Fitting a nanobody to a HEPN domain protein

A surface that mixes small nonpolar side chains with charged ones poses a double problem. A binder must cover the nonpolar patches closely, yet give each neighbouring charge either a partner or access to water. The largely helical site considered here, on a HEPN domain protein from Methanoculleus, was of this kind, with alanine, isoleucine and tyrosine lying among acidic and basic residues.

Target sequence: MDANMREAGRWLRQGERDLVSARNSCRSGDFEWACFQAQQSAEKTLKALLYARGYRRILTHSVYELIREIGEYEPSFLALKSEAKALDAAYITTRYPDSIVGNLTPSEYYDREDAEECIEHADSICSAAREALAG

Starting nanobody sequence: QVQLQESGGGLVQAGGSLRLSCAASGSISDFDIMGWYRQAPGKQRELVAHSLRGSMRIYADSVKGRFTISRDNAKNTVYLQMNSLKPEDTAVYYCNAMLLGRDLEPYQYWGQGTQVTVSS

Here is the predicted structure of the unmutated complex.
Amino acid sequence: MDANMREAGRWLRQGERDLVSARNSCRSGDFEWACFQAQQSAEKTLKALLYARGYRRILTHSVYELIREIGEYEPSFLALKSEAKALDAAYITTRYPDSIVGNLTPSEYYDREDAEECIEHADSICSAAREALAG
Amino acid sequence: QVQLQESGGGLVQAGGSLRLSCAASGSISDFDIMGWYRQAPGKQRELVAHSLRGSMRIYADSVKGRFTISRDNAKNTVYLQMNSLKPEDTAVYYCNAMLLGRDLEPYQYWGQGTQVTVSS
């Protein structure tokens, strides 16, 4: 197994663990954390694809930017643009807390349906990434 | 440049309804997040509702079930339907829009605000 595929494997495993964590957070009622972990899962699994192709120093945290980069050589991934944008938007408040005013936090706004949607999006991306790495 | 123009504010009796509109104009119209904030005199500006990309909508607990955010992409306009209004809803309501740039860096745009006054 070459160094690129070994690195890809590490990122894929971590991304899949984040998806498990998102499901656990959703079951526990921690819906904001579920959305955050879902976004992290998608980010890491898409980075795995880029590392497998020899990319280095992938600095973005944006699922959408990763989808666009992969789409340049694997156009089928562009079908996941809307999922990617939704994941990025859903977790933004944990990255930039200035978007919250007063005594409310993002955890006070998120519900189970929001978390389940984020998990569904991340699952679609992870599944596509795993399949692409296997081929 | 981007301009956000609110409309639909005014004076209404408790229990009444208002519909706020925010039209976006300029070089950017496809925002990642659009929403409404409000600020009562002497208080901090607080989130009322966000319309996120996808189907996700976030509401402050104080307005859940009474307020509905929606968007008309053809008109680049976001709406806030406010039902069962209470005196506590009295505030200046501000339209807010966000673009997520490189590495999710947010760029925020604000309207000038529209007054909503709910009388007892």

Residues were numbered sequentially along each chain, without an antibody numbering scheme. At the start, the binder's CDR2 loop lay against target Ala89, Ala90, Tyr109 and Tyr110, its CDR3 loop covered the region around target Asp88, Tyr91 and Ile92, and its framework met target Ser99 and Val101. Each trial mutated the working design, meaning the best design up to that point. All structures and outcomes came from computation, and none was measured in an experiment.

The first trial combined Leu52Ser + Leu104Met, and predicted affinity fell far below that of the starting design. In CDR2, Leu52 had rested on target Ala89 and Ala90, while in CDR3, Leu104 had lain against target Ser62, Asp88 and Tyr91. The variant could not be placed reliably on the target, so there were no new contacts to interpret, and neither mutation could be blamed alone. Both were discarded.

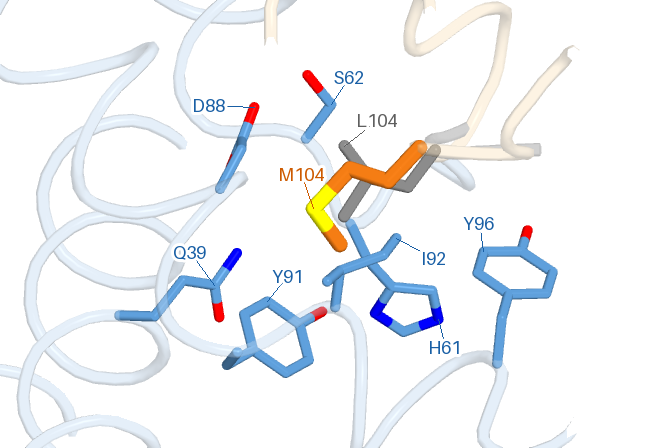
Leu104Met is shown near target Ser62, Asp88 and Tyr91, with the old side chain gray, the new one orange and target residues blue. Here and below, any dashes link polar atoms that lie close in one sampled model; the text goes by what most predictions agree on, which may be fewer bonds.

With Met56Tyr + Tyr59Leu in CDR2, the complex was predicted to be looser. Met56 had contacted target Ala90, Tyr110 and Asp114. The tyrosine left target Tyr110 but reached Ala86, Glu117 and Cys118, hydrogen bonding to the cysteine's backbone. Position 59 only grazed target Tyr109 with either side chain. The wider contacts did not explain the decline, and the pair was dropped.

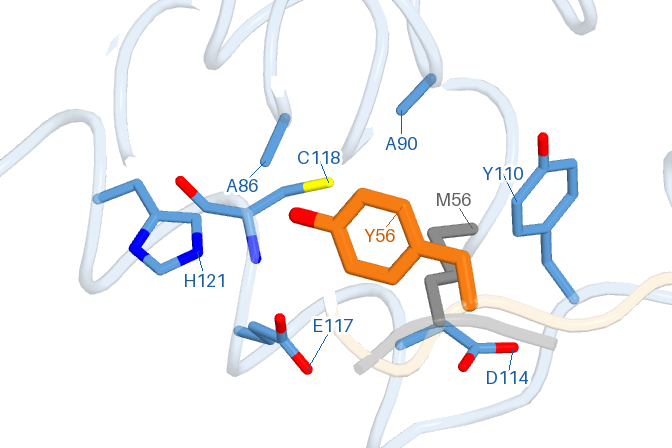
Met56Tyr is shown among target Ala86, Ala90, Asp114, Glu117 and Cys118.

Once Ile58Leu + Tyr59Ile was introduced into CDR2, the binder was expected to hold about as tightly as before. Leu58 kept the isoleucine's contacts with target Tyr109 and Tyr110, suggesting that either aliphatic isomer could suit these rings. Backbone hydrogen bonds appeared from binder Ile59 to target Tyr109 and from binder Asp61 to target Glu108, without net benefit. The working design stayed unchanged.

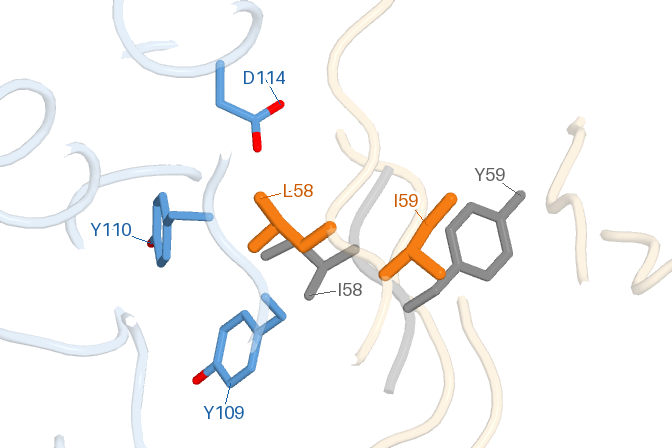
Ile58Leu + Tyr59Ile is shown beside target Tyr109, Tyr110 and Asp114.

For Asp32Gln + Pro106Tyr, computed affinity declined steeply. Asp32 in CDR1 had only brushed target Lys85 and Ala89, and Pro106 in CDR3 had rested on target Tyr96. No dependable arrangement of the new complex emerged, leaving the cause unresolved, and the pair was rejected.

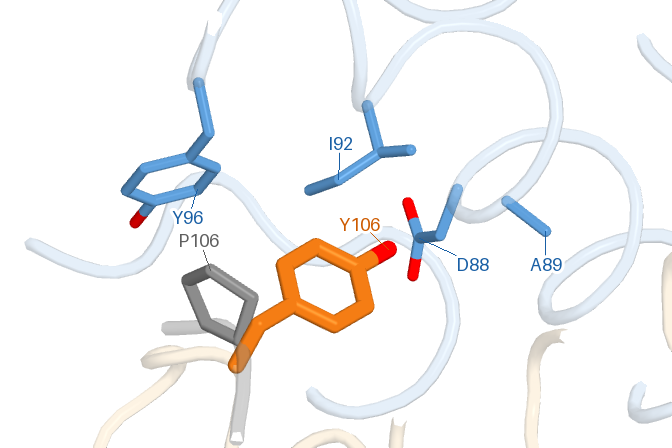
Pro106Tyr is shown near target Ile92 and Tyr96, with the variant laid onto the earlier design's pose.

The complex bearing Leu100Gln in CDR3 was modelled as looser than that of the working design. Leucine had covered target Asp88, Ala89 and Ile92, whereas glutamine retained only Ile92. A polar amide was probably a poor match for the alanine and isoleucine, whose side chains offer no hydrogen bonds. Backbone hydrogen bonds from the binder to target Glu65 and Glu117 also vanished, and leucine was retained.

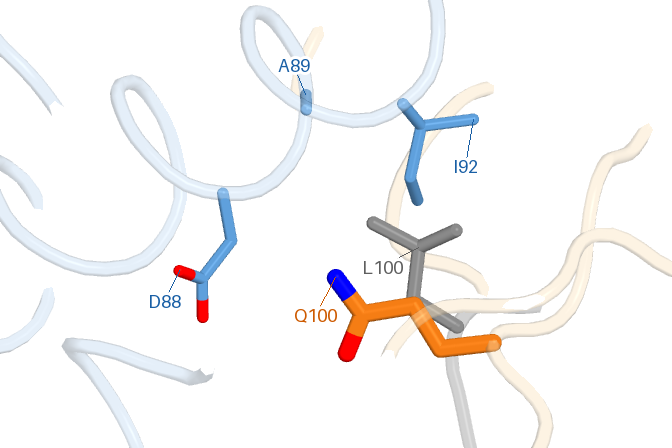
Leu100Gln is shown against target Asp88, Ala89 and Ile92.

Once Met56Tyr was introduced alone, the nanobody became a far weaker binder in the prediction. No reliable pose was found to show what replaced the methionine's contacts with target Ala90, Tyr110 and Asp114. Both variants with Tyr56 had now declined, suggesting that a flexible chain fitted here better than a broad, rigid ring. Methionine stayed.

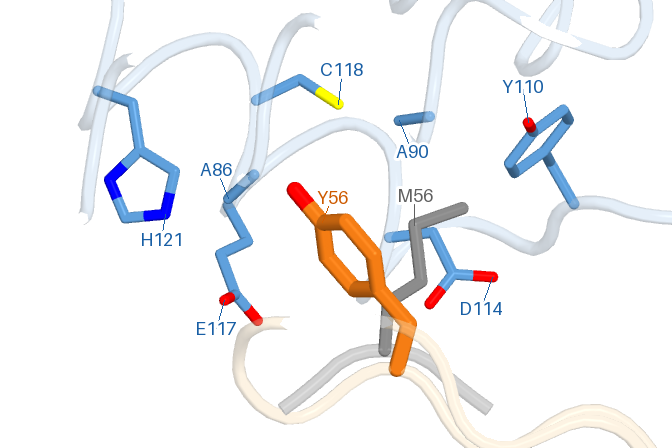
Met56Tyr is shown with target Ala90, Tyr110, Asp114 and Cys118.

Leu52Ile + Leu104Arg brought a decline in predicted affinity. Ile52 kept target Ala89 but lost Ala90. Arg104 preserved the leucine's contacts with target Ser62, Asp88 and Tyr91, and added hydrogen bonds to target Gln39 and the backbone of His61. The reduced packing may have outweighed these bonds, but the trial could not separate the mutations. The pair was set aside.

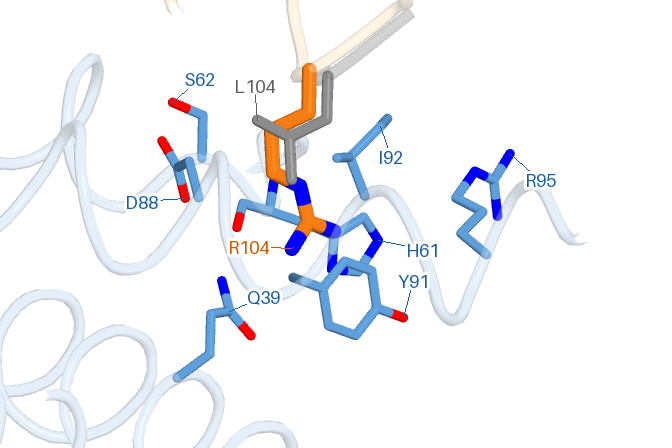
Leu104Arg is shown among target Gln39, His61, Asp88 and Tyr91.

The complex bearing Arg53Tyr + Leu100Ile was predicted to be tighter. In CDR2, Arg53 had held its positive charge close to target Lys85, whereas the neutral tyrosine lay against both Lys85 and Ser82. Ile100 maintained the leucine's coverage of target Asp88, Ala89 and Ile92, and framework Tyr37 gained a hydrogen bond to the backbone of target Val101. Relief of charge repulsion was a plausible contribution, though neither mutation was tested alone. Both entered the working design.

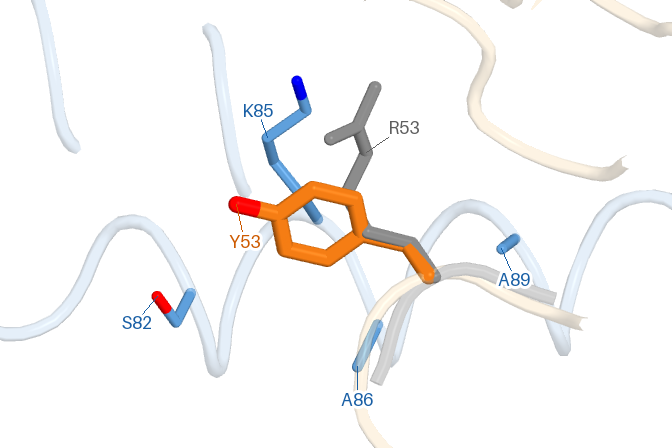
Arg53Tyr is shown beside target Ser82 and Lys85.

Once Leu104Ile was added to this design, predicted binding weakened. Leucine had nestled among target His61, Ser62, Asp88, Tyr91 and Ile92. Isoleucine gave up that packing and made only a hydrogen bond from its backbone to target Tyr96. Branching nearer the backbone may have spoiled the fit, since isomers share a size but differ in shape. The mutation was discarded.

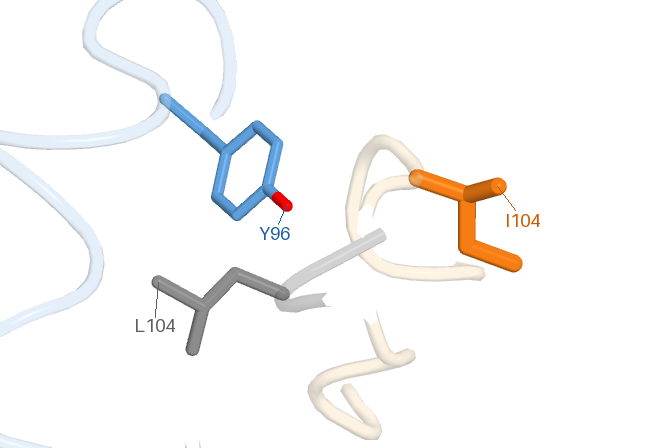
Leu104Ile is shown near target Tyr96, with the old binder laid onto the new pose.

For Leu104Phe + Pro106Lys, computed affinity was below that of the working design. Phenylalanine met the same target residues as leucine, while Lys106 kept target Ile92 and exchanged Tyr96 for Ser99. Farther away, binder Tyr37 lost its hydrogen bond to target Val101, and binder Leu47 parted from target Leu104. These framework losses may have mattered, and neither mutation was kept.

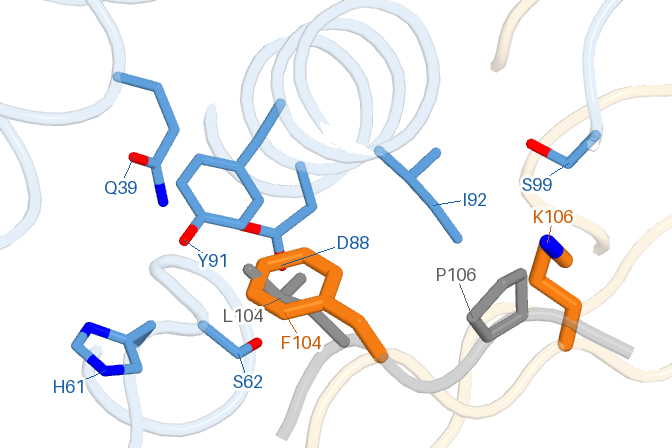
Leu104Phe + Pro106Lys is shown with target His61, Tyr91, Ile92 and Ser99.

With Ile58Trp + Leu104His, the complex was expected to be looser. Trp58 kept target Tyr109 but traded Tyr110 for target Leu104. Binder His104 hydrogen bonded to target Asp88 and the backbone of His61, but lacked the leucine's contact with target Ile92. Binder Tyr37 also separated from target Val101. The new polar bonds apparently did not repay the disturbed packing, and the pair was dropped.

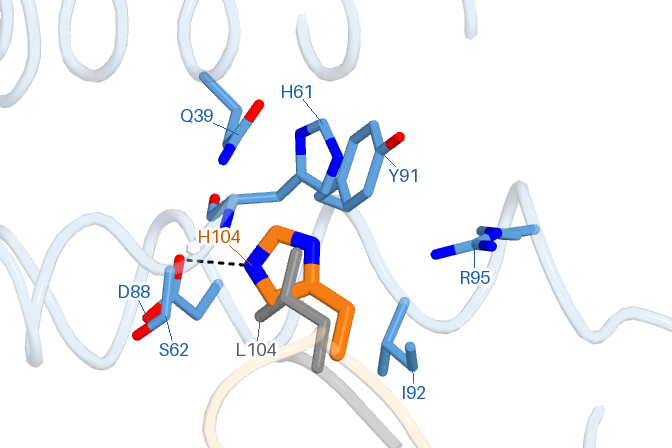
Leu104His is shown among target His61, Ser62, Asp88 and Tyr91.

Once Ile58Pro was introduced, modelled binding became far weaker. Isoleucine had lain against target Tyr109 and Tyr110, but proline found no lasting contact. Hydrogen bonds from binder Ser55 to target Glu117 and from binder Tyr37 to target Val101 disappeared too. Proline restricts the backbone and lacks an amide hydrogen, so it may have distorted CDR2 as well as removing packing. Isoleucine stayed.

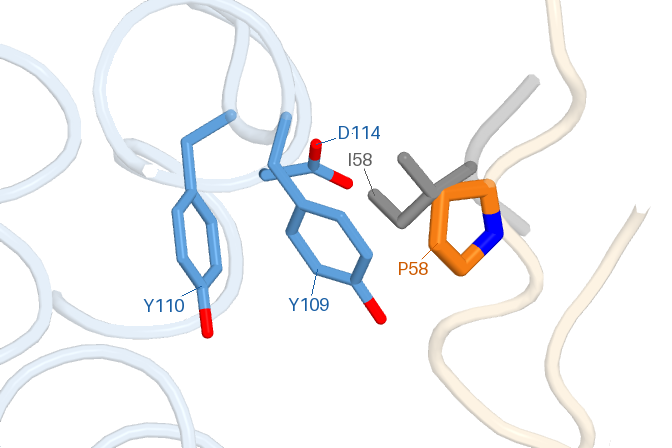
Ile58Pro is shown with target Tyr109, Tyr110 and Asp114.

Leu104Arg on its own improved predicted affinity. The leucine's packing around target Asp88 and Tyr91 gave way to a hydrogen bond from the binder backbone to target Tyr96, while binder Asp32 came against target Ala89 and Ile92. The contacts did not explain the gain, because Ile104 had made the same bond and declined. Arginine had also fared differently alongside Leu52Ile in the starting design, so its value probably depended on context. It joined the working design.

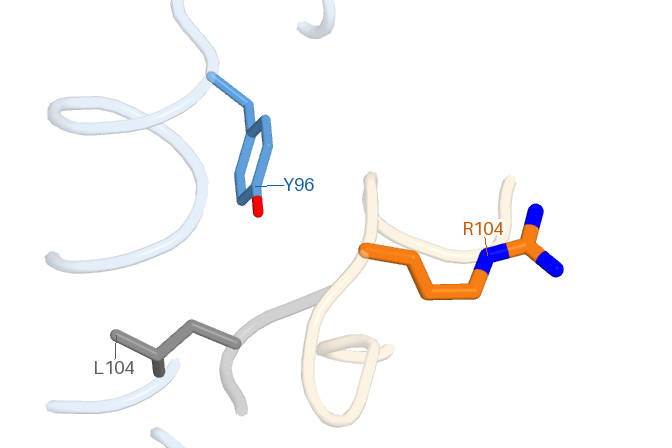
Leu104Arg is shown near target Tyr96, with the old binder laid onto the new pose.

The complex bearing Asp30Arg + Ser55Gly was predicted to be much looser. Asp30 in CDR1 had formed a salt bridge with target Lys81 and a backbone hydrogen bond to Lys85, while Ser55 in CDR2 had hydrogen bonded to target Glu117. Neither replacement held a contact, and the binder shifted. Reversing a charge beside lysines and removing a bonded hydroxyl could each have been costly. Both mutations were rejected.

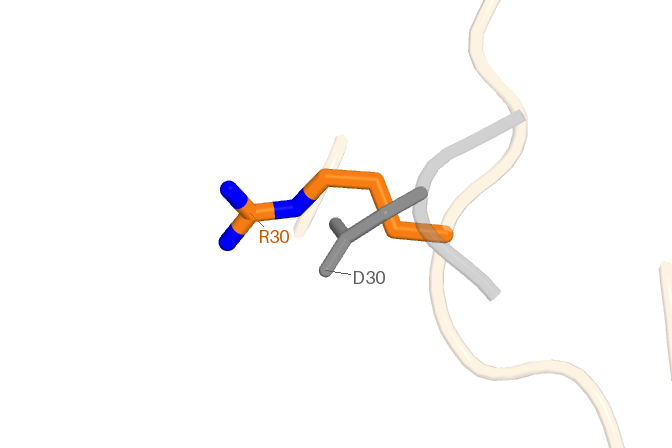
Asp30Arg is shown with the old binder laid onto the new pose and no target residue close enough to draw.

Once Leu52Phe + Pro106Val was introduced, the nanobody was predicted to bind more tightly. Leu52 had by then touched only target Ala89, whereas phenylalanine also reached Ala86 and Tyr109. Val106 kept target Ile92 and released Tyr96, and binder Asp30 gained a salt bridge with target Lys85. The small alanines plausibly left room for a ring to bury more nonpolar surface, although the credit belonged to the pair. Both were carried forward.

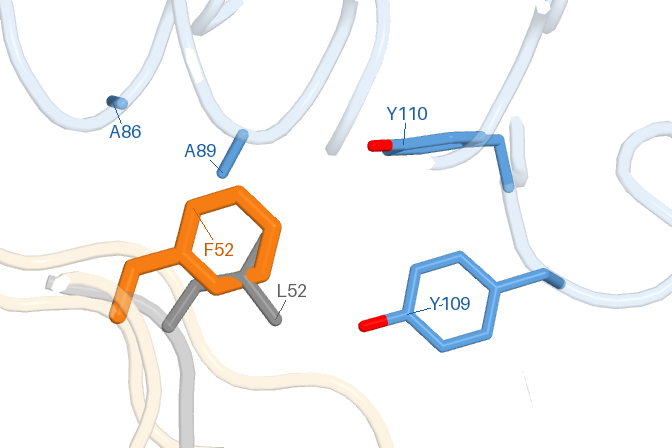
Leu52Phe is shown among target Ala86, Ala89, Tyr109 and Tyr110.

Asp32Glu + Gln108Tyr lowered computed affinity. Glu32 preserved the aspartate's salt bridge with target Lys85, but the longer chain brought its charge near target Asp88. In CDR3, Tyr108 rested on target Ser99 without the glutamine's hydrogen bond to that residue's backbone. Binder Asp30 also lost its salt bridge with target Lys85. Repulsion and lost polar bonds may both have contributed, and the pair was discarded.

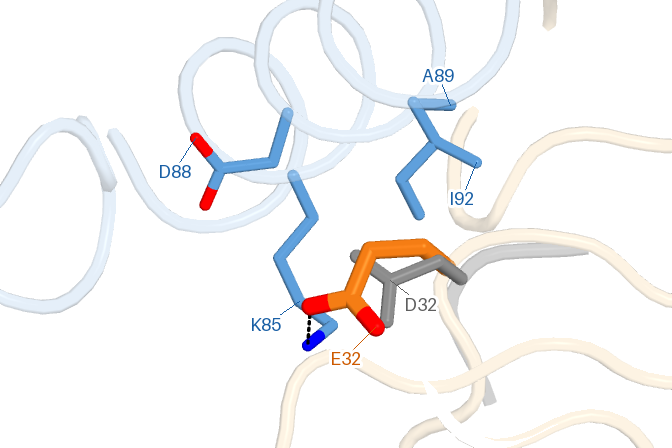
Asp32Glu is shown beside target Lys85, Asp88, Ala89 and Ile92.

With Arg102Ser + Arg104Leu in CDR3, the complex was predicted to be about as tight as with the working design. Arg102 had contacted target Glu65 and bonded through its backbone to Thr60, whereas serine merely skimmed Glu65. Leu104 gave up the arginine's salt bridge with target Glu43 and hydrogen bond to Tyr91, but fitted against target His61, Ser62, Asp88 and Tyr91. This packing and a new backbone hydrogen bond from binder Asp103 to target Glu65 may have offset the losses. Both arginines were retained.

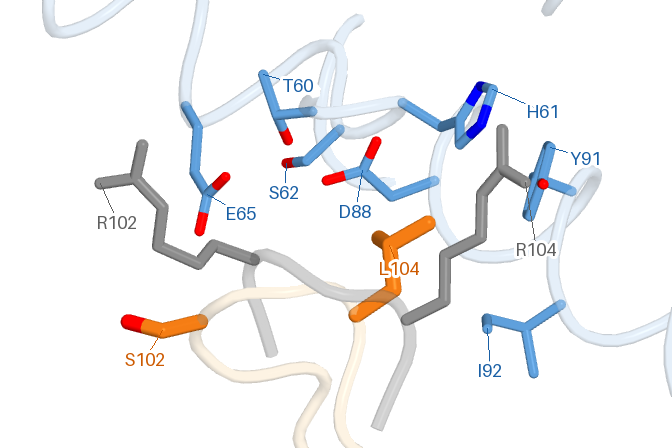
Arg102Ser + Arg104Leu is shown with target Thr60, His61, Glu65, Asp88 and Tyr91.

The best design overall carried Leu52Phe + Arg53Tyr + Leu100Ile + Leu104Arg + Pro106Val. Its interface was modelled with confidence, and its predicted binding was far better than that of the starting design.

Final nanobody sequence: QVQLQESGGGLVQAGGSLRLSCAASGSISDFDIMGWYRQAPGKQRELVAHSFYGSMRIYADSVKGRFTISRDNAKNTVYLQMNSLKPEDTAVYYCNAMLIGRDREVYQYWGQGTQVTVSS

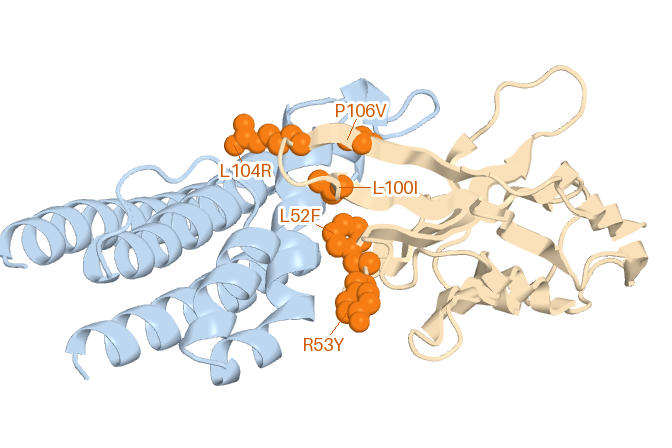
The whole final complex is shown with the target pale blue, the binder pale orange and the side chains that differ from the start as orange spheres.

Against this target, the predictions favored a nonpolar centre. This meant leucine or isoleucine at binder position 100 over target Ala89 and Ile92, an aliphatic chain at 58 against target Tyr109 and Tyr110, flexible methionine at 56, and phenylalanine at 52 together with valine at 106. Around it they favored matched polar groups, with binder Asp30, Asp32 and neutral Tyr53 by target Lys81 and Lys85, binder Ser55 bonded to target Glu117, and binder Tyr37 and Gln108 bonded to the target backbone. Arginine or leucine served at binder position 104, depending on context. The predictions disfavored tyrosine at 56, proline at 58, glutamine at 100 and isoleucine at 104. Less certainly, because the evidence came from paired mutations, they also argued against placing positive charge near the target's lysines or extending an acid toward target Asp88.